# Antibody substitutions against a molybdopterin synthase sulfur carrier

The target is the molybdopterin synthase sulfur carrier subunit from Flavobacteriaceae.

Target sequence: MEGLTVKAFGMIAEKLPEQEFKFPKKENTEELLASLYNEYPNLKDLDFSLAVNQQLIQQNTPLEGDEEIALLPPFSGG

Starting antibody Fv, numbered sequentially along each chain: VH: EVQLVQSGAEVKKPGASVKVSCKASGYTFTDYAMHWVRQAPGQGLEWIGGILTQYGQTKYRQKFQGRVTMTADTSTSTVYMELSSLRSEDTAVYYCARTEFDEEYIRPNGGLDVWGQGTLVTVSS VL: DVQVTQSPSSLSASVGDRVTITCRSSQSLVDDDGNTYLSWYLHKPGKAPQLLIYEVSNRASGVPDRFSGSGSGTDFTLTISSLQPEDFATYYCMQDLSAPYTFGQGTKVEIK

Structure prediction before any mutation:
């Protein structure tokens, strides 16, 4: 079973050992976030959004286990 | 040649909605954010909001929050702005304008360098 | 929100005059990397706005040398060294340090 592909952008990528990495399957995006925070505690200090297969999500979303996940900084001037 | 081409003028009644399109060409659409700026008669320029075109993150000026929706269609390189619950005060020329942003840092670079031709929206009873 | 205020609101000038317009921000427009988020635009009725100056002092492509920008932190100036007939327009400063992006109220430059 292939895992998720996670790619981080902007300042988020600077807080992680790799900009793009594989991550274990989770049932939904809430579980994914909890696991990411557990594995990478520095993420808790950052403001970011999730995209699943290039779709920005606004609520807990089921995952099939092979999606592309983007960690996106907020829209900002600077 | 870099161009932003907007849809044509609209006449609407109070309470209706309007959807203005902005089609981009001549550049990599997802390297740029798209902004909407309006100018009402006798007034200055007013930023309405913007959208990061690759993933669709938006930010709106608070006074428009709840009435404006911006979307991007990367397959057609087109951004849309829909403004609902129109009032006479919404009569204005609406412009789209792009700004380059660094994908890794998500910040503006170089100002609003290319603008669409403008779309007059008239709201009258 | 960050506010920017222009002065004057309007002015009358003759071709050849030196014109200065000021823009003041309610807070510093400098980010952690030292970039300053202030730009200037020209706008004529019936035409789209045109970028003149970005990041305080950089002329946009195709903008004549008579336009220059300066300033730091919270105080900024647009200078037109020798006003030409095509320069009669309304000028705006804008900050994009943080959303919502904000424009000054505009400065109308009219022929005397």
């Amino acid at each position: 079973m292939e895992g998720l592909t996670v790619k981080a952008f902007g300042m988020i990528a600077e807080k992680l050992p790799e900009q793009e990495f594989k991550f274990p399957k989770k049932e939904n995006t809430e579980e994914l976030l909890a696991s990411l925070y557990n594995e990478y505690p520095n993420l808790k200090d950052l403001d970011f959004s999730l995209a699943v297969n290039q779709q920005l999500i606004q609520q807990n979303t089921p995952l099939e286990g092979d999606e592309e996940i983007a960690l996106l900084p907020p829209f900002s001037g600077g | 040649e870099v161009q932003l081409v907007q849809s044509g003028a609209e006449v609407k009644k109070p309470g209706a909605s309007v959807k203005v399109s902005c089609k981009a060409s001549g550049y990599t659409f997802t390297d740029y954010a798209m902004h909407w700026v309006r100018q009402a008669p006798g007034q200055g320029l007013e930023w309405i909001g913007g959208i990061l075109t690759q993933y669709g993150q938006t930010k709106y000026r608070q006074k428009f929050q709840g009435r404006v929706t911006m979307t991007a269609d990367t397959s057609t390189s087109t951004v849309y702005m829909e403004l609902s619950s129109l009032r006479s005060e919404d009569t204005a020329v609406y412009y789209c304008a792009r700004t380059e942003f660094d994908e890794e840092y998500i910040r503006p670079n170089g100002g609003l360098d290319v603008w669409g031709q403008g779309t007059l929206v008239t709201v009258s009873s | 929100d960050v506010q920017v205020t222009q002065s004057p609101s309007s002015l009358s000038a003759s071709v050849g005059d030196r014109v200065t317009i000021t823009c003041r921000s309610s807070q510093s427009l400098v980010d952690d990397d030292g970039n300053t988020y202030l730009s200037w635009y020209l706008h004529k009725p019936g035409k789209a706005p045109q970028l003149l100056i970005y990041e305080v002092s950089n002329r946009a492509s195709g903008v004549p040398d008579r336009f220059s920008g300066s300033g730091s932190g919270t105080d900024f100036t647009l200078t037109i060294s020798s006003l030409q007939p095509e320069d009669f327009a309304t000028y705006y400063c804008m900050q994009d340090l943080s959303a919502p992006y904000t424009f000054g109220q505009g400065t109308k430059v009219e022929i005397k």

Every structure and binding outcome here comes from prediction, with nothing measured.

## The heavy-chain CDR3 loop

Round 1 makes heavy-chain G110Y, at a glycine with no consistent target contact. The substitution is computed to be unfavorable, and the starting design remains the parent. The variant cannot be placed reliably on the target, perhaps because the loop needs glycine's flexibility or lacks room for a ring.

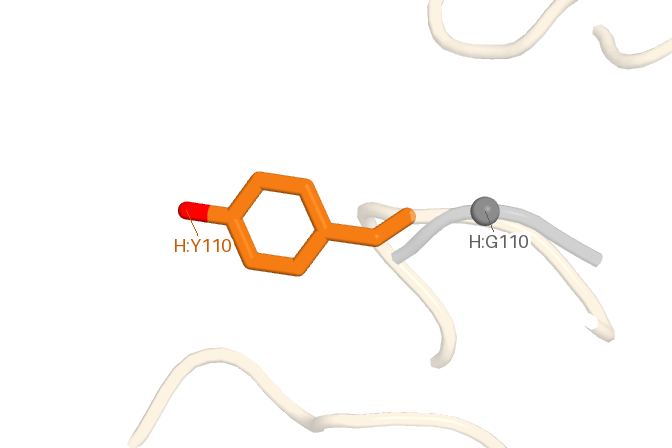
Heavy-chain G110Y, with the old side chain gray and the new one orange; target residues, blue in close-ups, are too distant to be drawn here. Only one of the repeated predictions is pictured each time, with dashes for its possible hydrogen bonds; the text counts only contacts that most of the models share.

Round 2 tries heavy-chain E103F + I106L. The glutamate grazes target F9, and the isoleucine rests against target P73. This variant is predicted to bind more weakly and is dropped. Its binding geometry is uncertain, so the contacts cannot show which substitution is responsible.

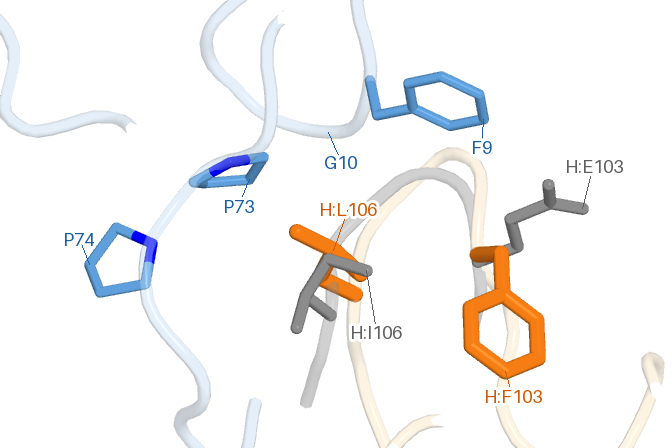
Heavy-chain E103F + I106L, with target F9, G10, P73 and P74.

Round 3 makes heavy-chain E103Q + P108S, at residues that lightly touch target F9 and S76, respectively. Predicted binding is essentially unchanged, so the parent stays. The glutamine still grazes F9, the serine has no regular partner, and light-chain Y37 now meets target G78. Neither the charge nor the proline ring appears essential.

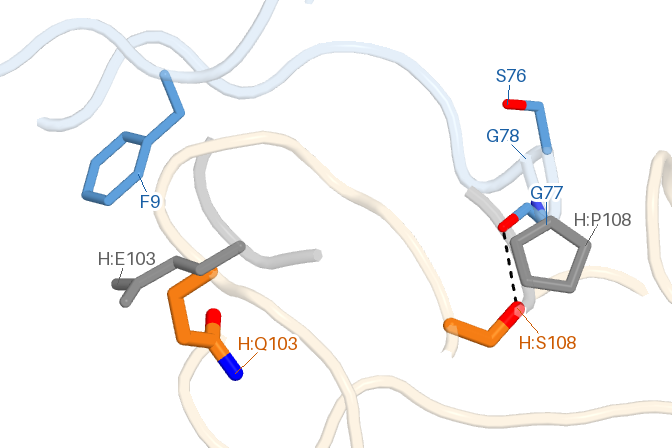
Heavy-chain E103Q + P108S, with target F9, S76, G77 and G78.

## The target's strands and F75

Round 4 combines heavy-chain Y55I + light-chain Y101K. The heavy-chain tyrosine, in CDR2, covers target strand residues A51, A70 and L72 and loop residue Q54. The light-chain tyrosine, in CDR3, skims target F75, S76 and G77. The pair is computed to be strongly unfavorable and is discarded. No dependable pose emerges. Isoleucine may be too short to cover this largely nonpolar patch, although the new lysine could also contribute.

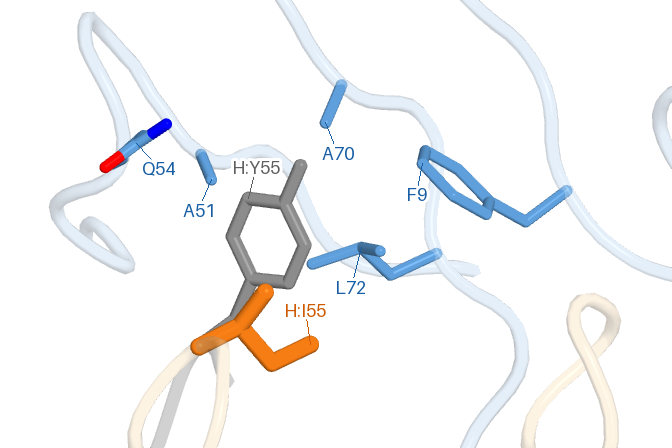
Heavy-chain Y55I, laid onto the parent's pose, with target F9, A51, Q54, A70 and L72.

Round 5 introduces heavy-chain A33Y in CDR1, where alanine only just reaches target F75. The variant is predicted to bind much more tightly and becomes the parent. The tyrosine packs against F75, while heavy-chain L52 gives up its contact there. Heavy-chain Q57 now also meets F75 and hydrogen-bonds to the target P73 backbone, and heavy-chain Y105 settles against target G10. The larger ring probably fills space beside the phenylalanine and helps seat the neighboring loops.

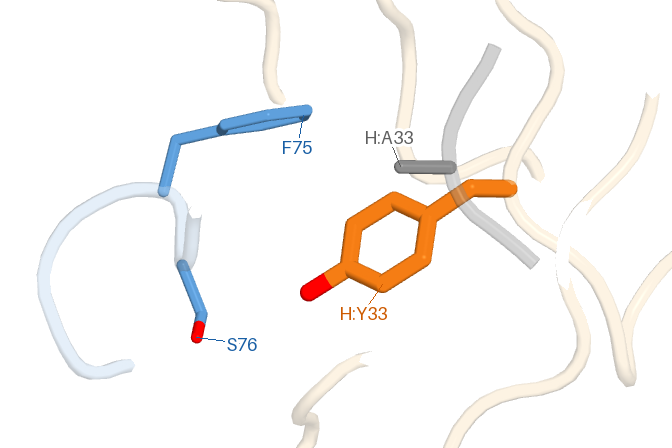
Heavy-chain A33Y, with target F75 and S76.

Round 6 tests heavy-chain G50I + Y105K. The CDR2 glycine brushes target F75, while the CDR3 tyrosine lies on target G10 and hydrogen-bonds to target E14. Binding is predicted to be much weaker, and neither substitution is kept. The complex has no reliable arrangement. Crowding at position 50 and an unsuitable positive charge at 105 are both plausible causes.

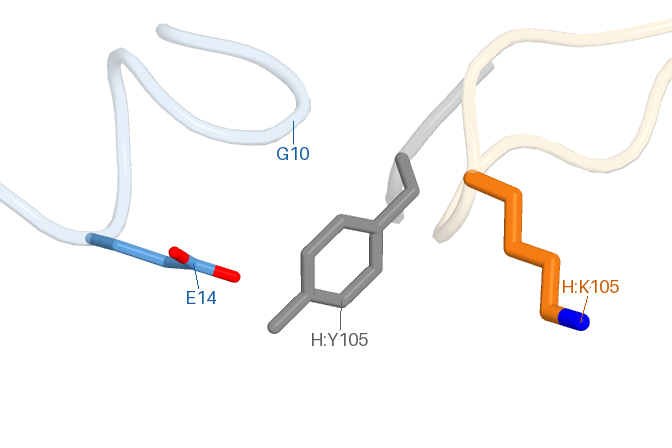
Heavy-chain Y105K, with target G10 and E14.

## Along the target's C-terminal tail

Round 7 pairs heavy-chain I106L + light-chain L97D, each in its chain's CDR3. In this parent, the isoleucine contacts target F9, and light-chain L97 forms backbone-to-backbone hydrogen bonds with target G77 and G78. The pair is computed to be favorable and is carried forward. Heavy-chain L106 reaches both target F9 and P73, whereas the aspartate only grazes the glycines. Leucine's shape may bridge the two rings better, but it cannot take sole credit: it also appeared in the unfavorable round 2, with a different partner and parent.

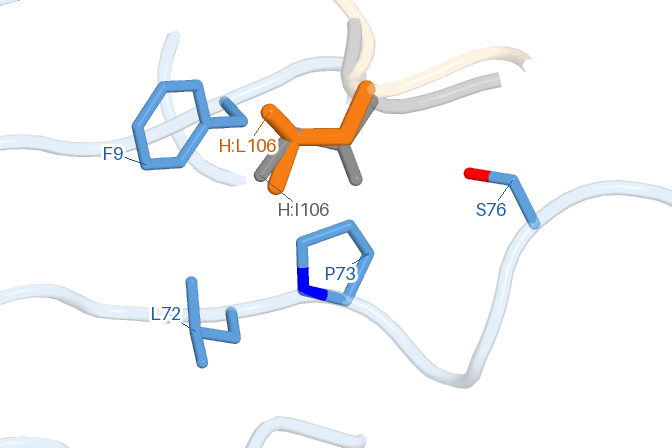
Heavy-chain I106L, with target F9, L72, P73 and S76.

Round 8 makes heavy-chain Q57Y + E104K. The CDR2 glutamine touches target L56 and F75 and hydrogen-bonds to the P73 backbone. The CDR3 glutamate pairs its backbone with that of target G10. This variant is predicted to bind more weakly and is set aside. The lysine preserves the G10 bond, and the tyrosine adds packing against target L72, P73 and P74 and a hydrogen bond to the F75 backbone. These richer contacts do not explain the loss, though the charge reversal might.

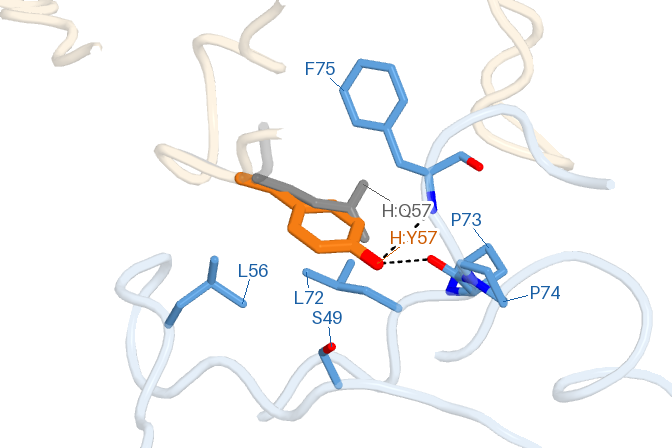
Heavy-chain Q57Y, with target S49, L56, L72, P73, P74 and F75.

Round 9 tries heavy-chain K59Y in CDR2, where lysine lies against target F75. The substitution is computed to be neutral and is not adopted. Tyrosine maintains the contact, and heavy-chain W47 joins it at F75. The hydrocarbon part of lysine may already supply enough nonpolar surface.

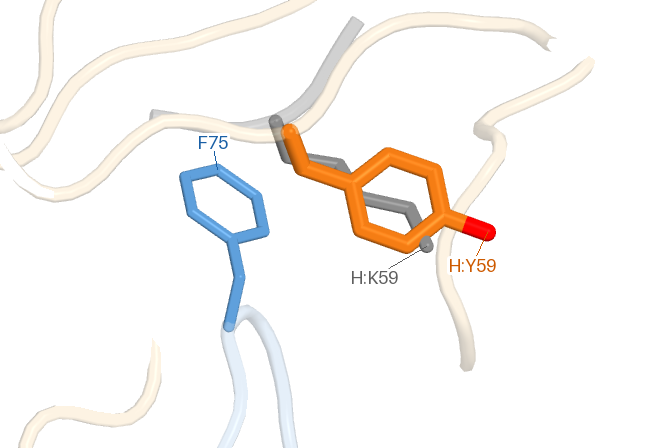
Heavy-chain K59Y, with target F75.

Round 10 turns to light-chain S98L, at a CDR3 serine resting on target G77. Predicted affinity stays about the same, and the parent is retained. Leucine makes only glancing contact with target G77 and G78, which probably offer little for a larger hydrophobic side chain to grip.

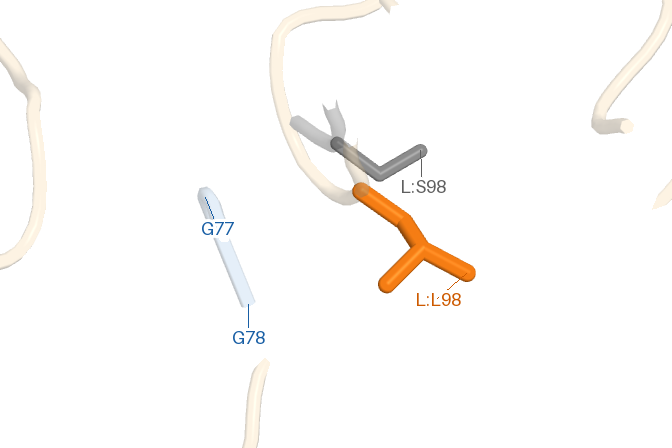
Light-chain S98L, with target G77 and G78.

Round 11 introduces heavy-chain G50D + L106K. The glycine sits at the edge of target F75, and the leucine spans target F9 and P73. The combination is computed to be strongly unfavorable and is dropped. With no trustworthy pose, the explanation is tentative: either charge could be costly to bury among nonpolar rings. As in round 6, position 50 may also lack room for a side chain.

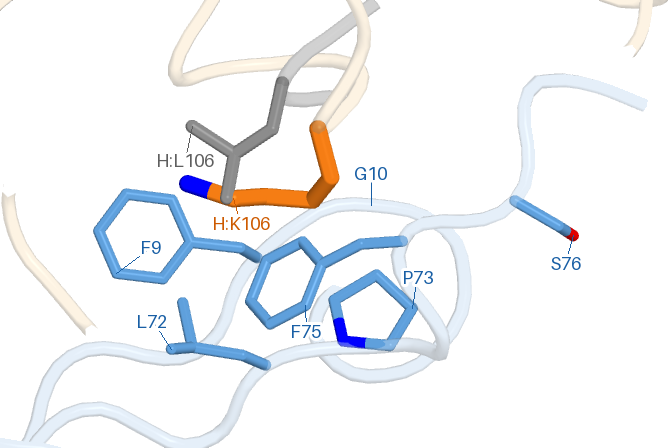
Heavy-chain L106K, with target residues including F9, L72, P73 and F75.

## The target loop around G10

Round 12 makes heavy-chain Y105E, replacing the ring that lies on target G10 and hydrogen-bonds to target E14. Predicted binding holds about level, leaving the parent in place. The glutamate skims target F9, G10 and P73, while heavy-chain E104 gains packing and a backbone hydrogen bond with target Q19. Either the tyrosine's contacts are worth little, or the new ones compensate.

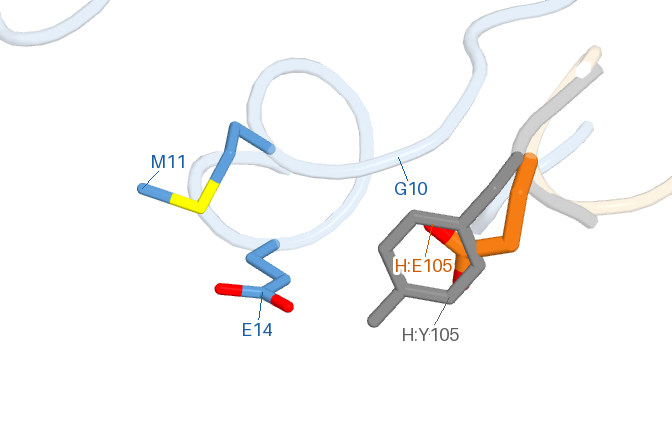
Heavy-chain Y105E, with target G10, M11 and E14.

Round 13 tests heavy-chain T99Q + Y105D. The CDR3 threonine has no persistent target contact, and the tyrosine still engages target G10 and E14. Much tighter binding is predicted, making this the new parent. The glutamine likewise has no regular partner, and the aspartate only brushes target F9, G10, P73 and G77.

Elsewhere, heavy-chain Y33 and R107 gain hydrogen bonds to the target S76 backbone, with Y33 also packing there. Heavy-chain P108 loses its packing against S76, and light-chain A99 its packing against target F75. The benefit may therefore come indirectly, through a reshaped CDR3 loop, and neither substitution can be credited alone.

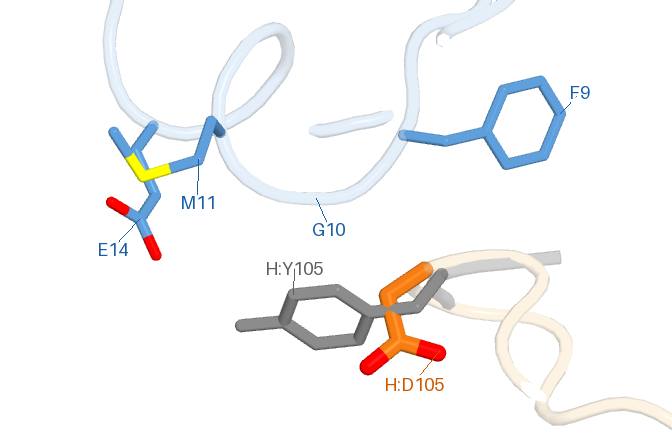
Heavy-chain Y105D, with target F9, G10, M11 and E14.

## The heavy-chain side chains facing the strands and tail

Round 14 combines heavy-chain Y33G + D105Y. The tyrosine contacts target F75 and S76 and bonds to the S76 backbone, while the aspartate has only its light contacts around target G10 and the tail. The variant is predicted to bind much more weakly and is discarded. The restored tyrosine at 105 regains target G10 and E14, but the glycine holds nothing, and heavy-chain Q57 loses its grip on target P73 and F75. Heavy-chain L52 and F101 move against F75, apparently without making up the difference. Losing the ring at 33 fits the lesson of round 5, though the reversal at 105 may add to the cost.

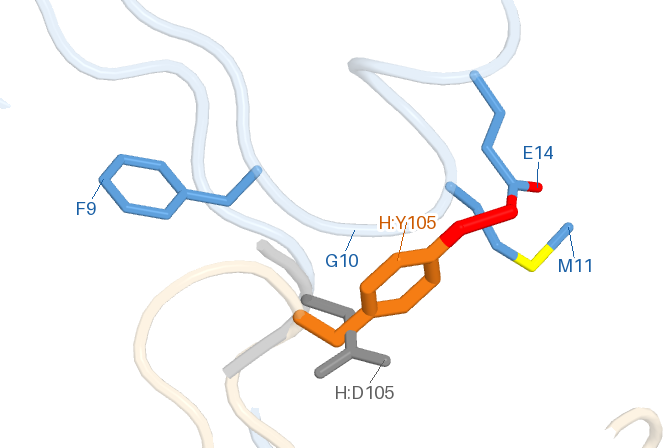
Heavy-chain D105Y, with target F9, G10, M11 and E14.

Round 15 makes heavy-chain Y55E, at the ring covering target A51, Q54, A70 and L72. This is computed to be strongly unfavorable, so tyrosine stays. The pose shifts, glutamate hydrogen-bonds to target S49 instead, and heavy-chain Y33 trades its target S76 contacts for new ones at P74 and the F75 backbone. Together with round 4, this suggests that the strand patch prefers a broad aromatic face to a charged or smaller branched side chain.

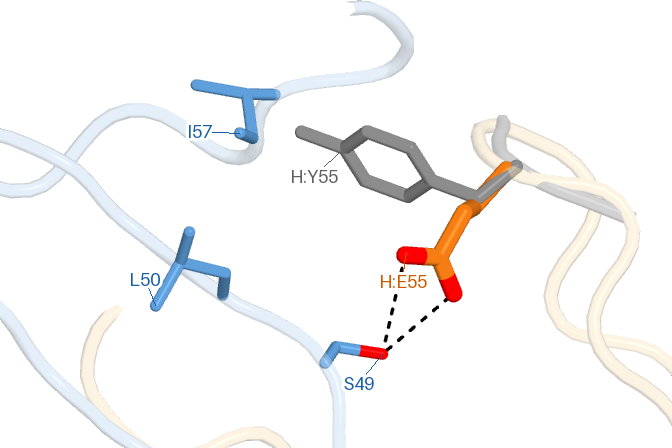
Heavy-chain Y55E, with the parent laid onto the new pose, beside target S49, L50 and I57.

Round 16 tries heavy-chain R107H in CDR3. Arginine lies along target G77 and hydrogen-bonds to the backbones of target S76 and G78. Weaker binding is predicted, and the parent stands. Histidine merely grazes G77, and heavy-chain Y33 loses its S76 contacts as heavy-chain P108 returns there. Histidine probably lacks the reach and multiple hydrogen-bond donors needed to span the tail.

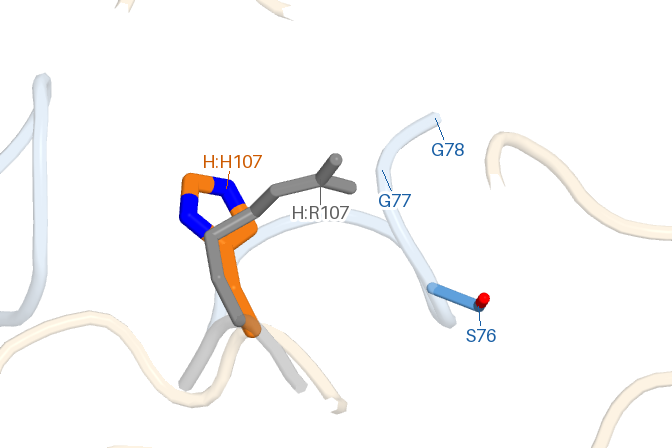
Heavy-chain R107H, with target S76, G77 and G78.

## The interface as a whole

The best design comes from round 13 and is predicted to bind much more tightly than the start. It carries heavy-chain A33Y + T99Q + Y105D + I106L and light-chain L97D.

Final sequence: VH: EVQLVQSGAEVKKPGASVKVSCKASGYTFTDYYMHWVRQAPGQGLEWIGGILTQYGQTKYRQKFQGRVTMTADTSTSTVYMELSSLRSEDTAVYYCARQEFDEEDLRPNGGLDVWGQGTLVTVSS VL: DVQVTQSPSSLSASVGDRVTITCRSSQSLVDDDGNTYLSWYLHKPGKAPQLLIYEVSNRASGVPDRFSGSGSGTDFTLTISSLQPEDFATYYCMQDDSAPYTFGQGTKVEIK

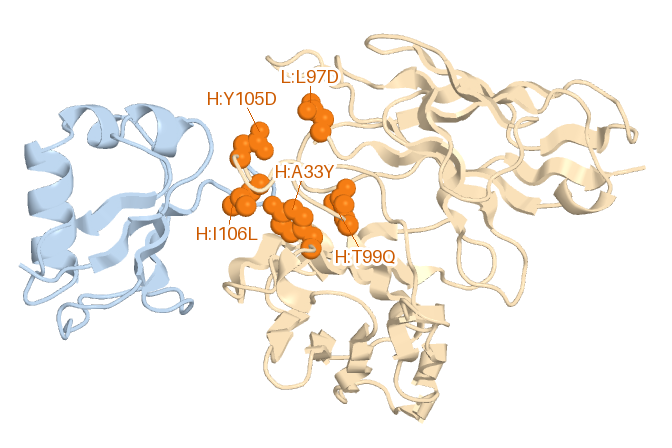
The final complex, with the target pale blue, the antibody pale orange and the side chains that differ from the start as orange spheres.

The predictions favor two aromatic anchors: heavy-chain Y55 on the target's strand patch, and heavy-chain Y33 against target F75, which heavy-chain H35, Q57 and K59 also surround. They favor a nonpolar residue at heavy-chain 106 beside target F9 and P73, and a long hydrogen-bond donor, arginine, at heavy-chain 107 for the tail's backbone. Supporting hydrogen bonds join light-chain Y101 to target S76, and the heavy-chain E104 backbone to target G10. Heavy-chain Q99 and D105 are favored as a pair, despite making little direct contact.

The predictions argue against shrinking or charging the aromatic anchors, shortening heavy-chain R107, or adding bulk at heavy-chain G110. Replacing heavy-chain G50 and placing lysine at heavy-chain 104 to 106 also look risky, though that evidence comes only from paired substitutions. Extra bulk at heavy-chain 59 or light-chain 98 brings no computed gain, and more contacts alone do not ensure tighter predicted binding.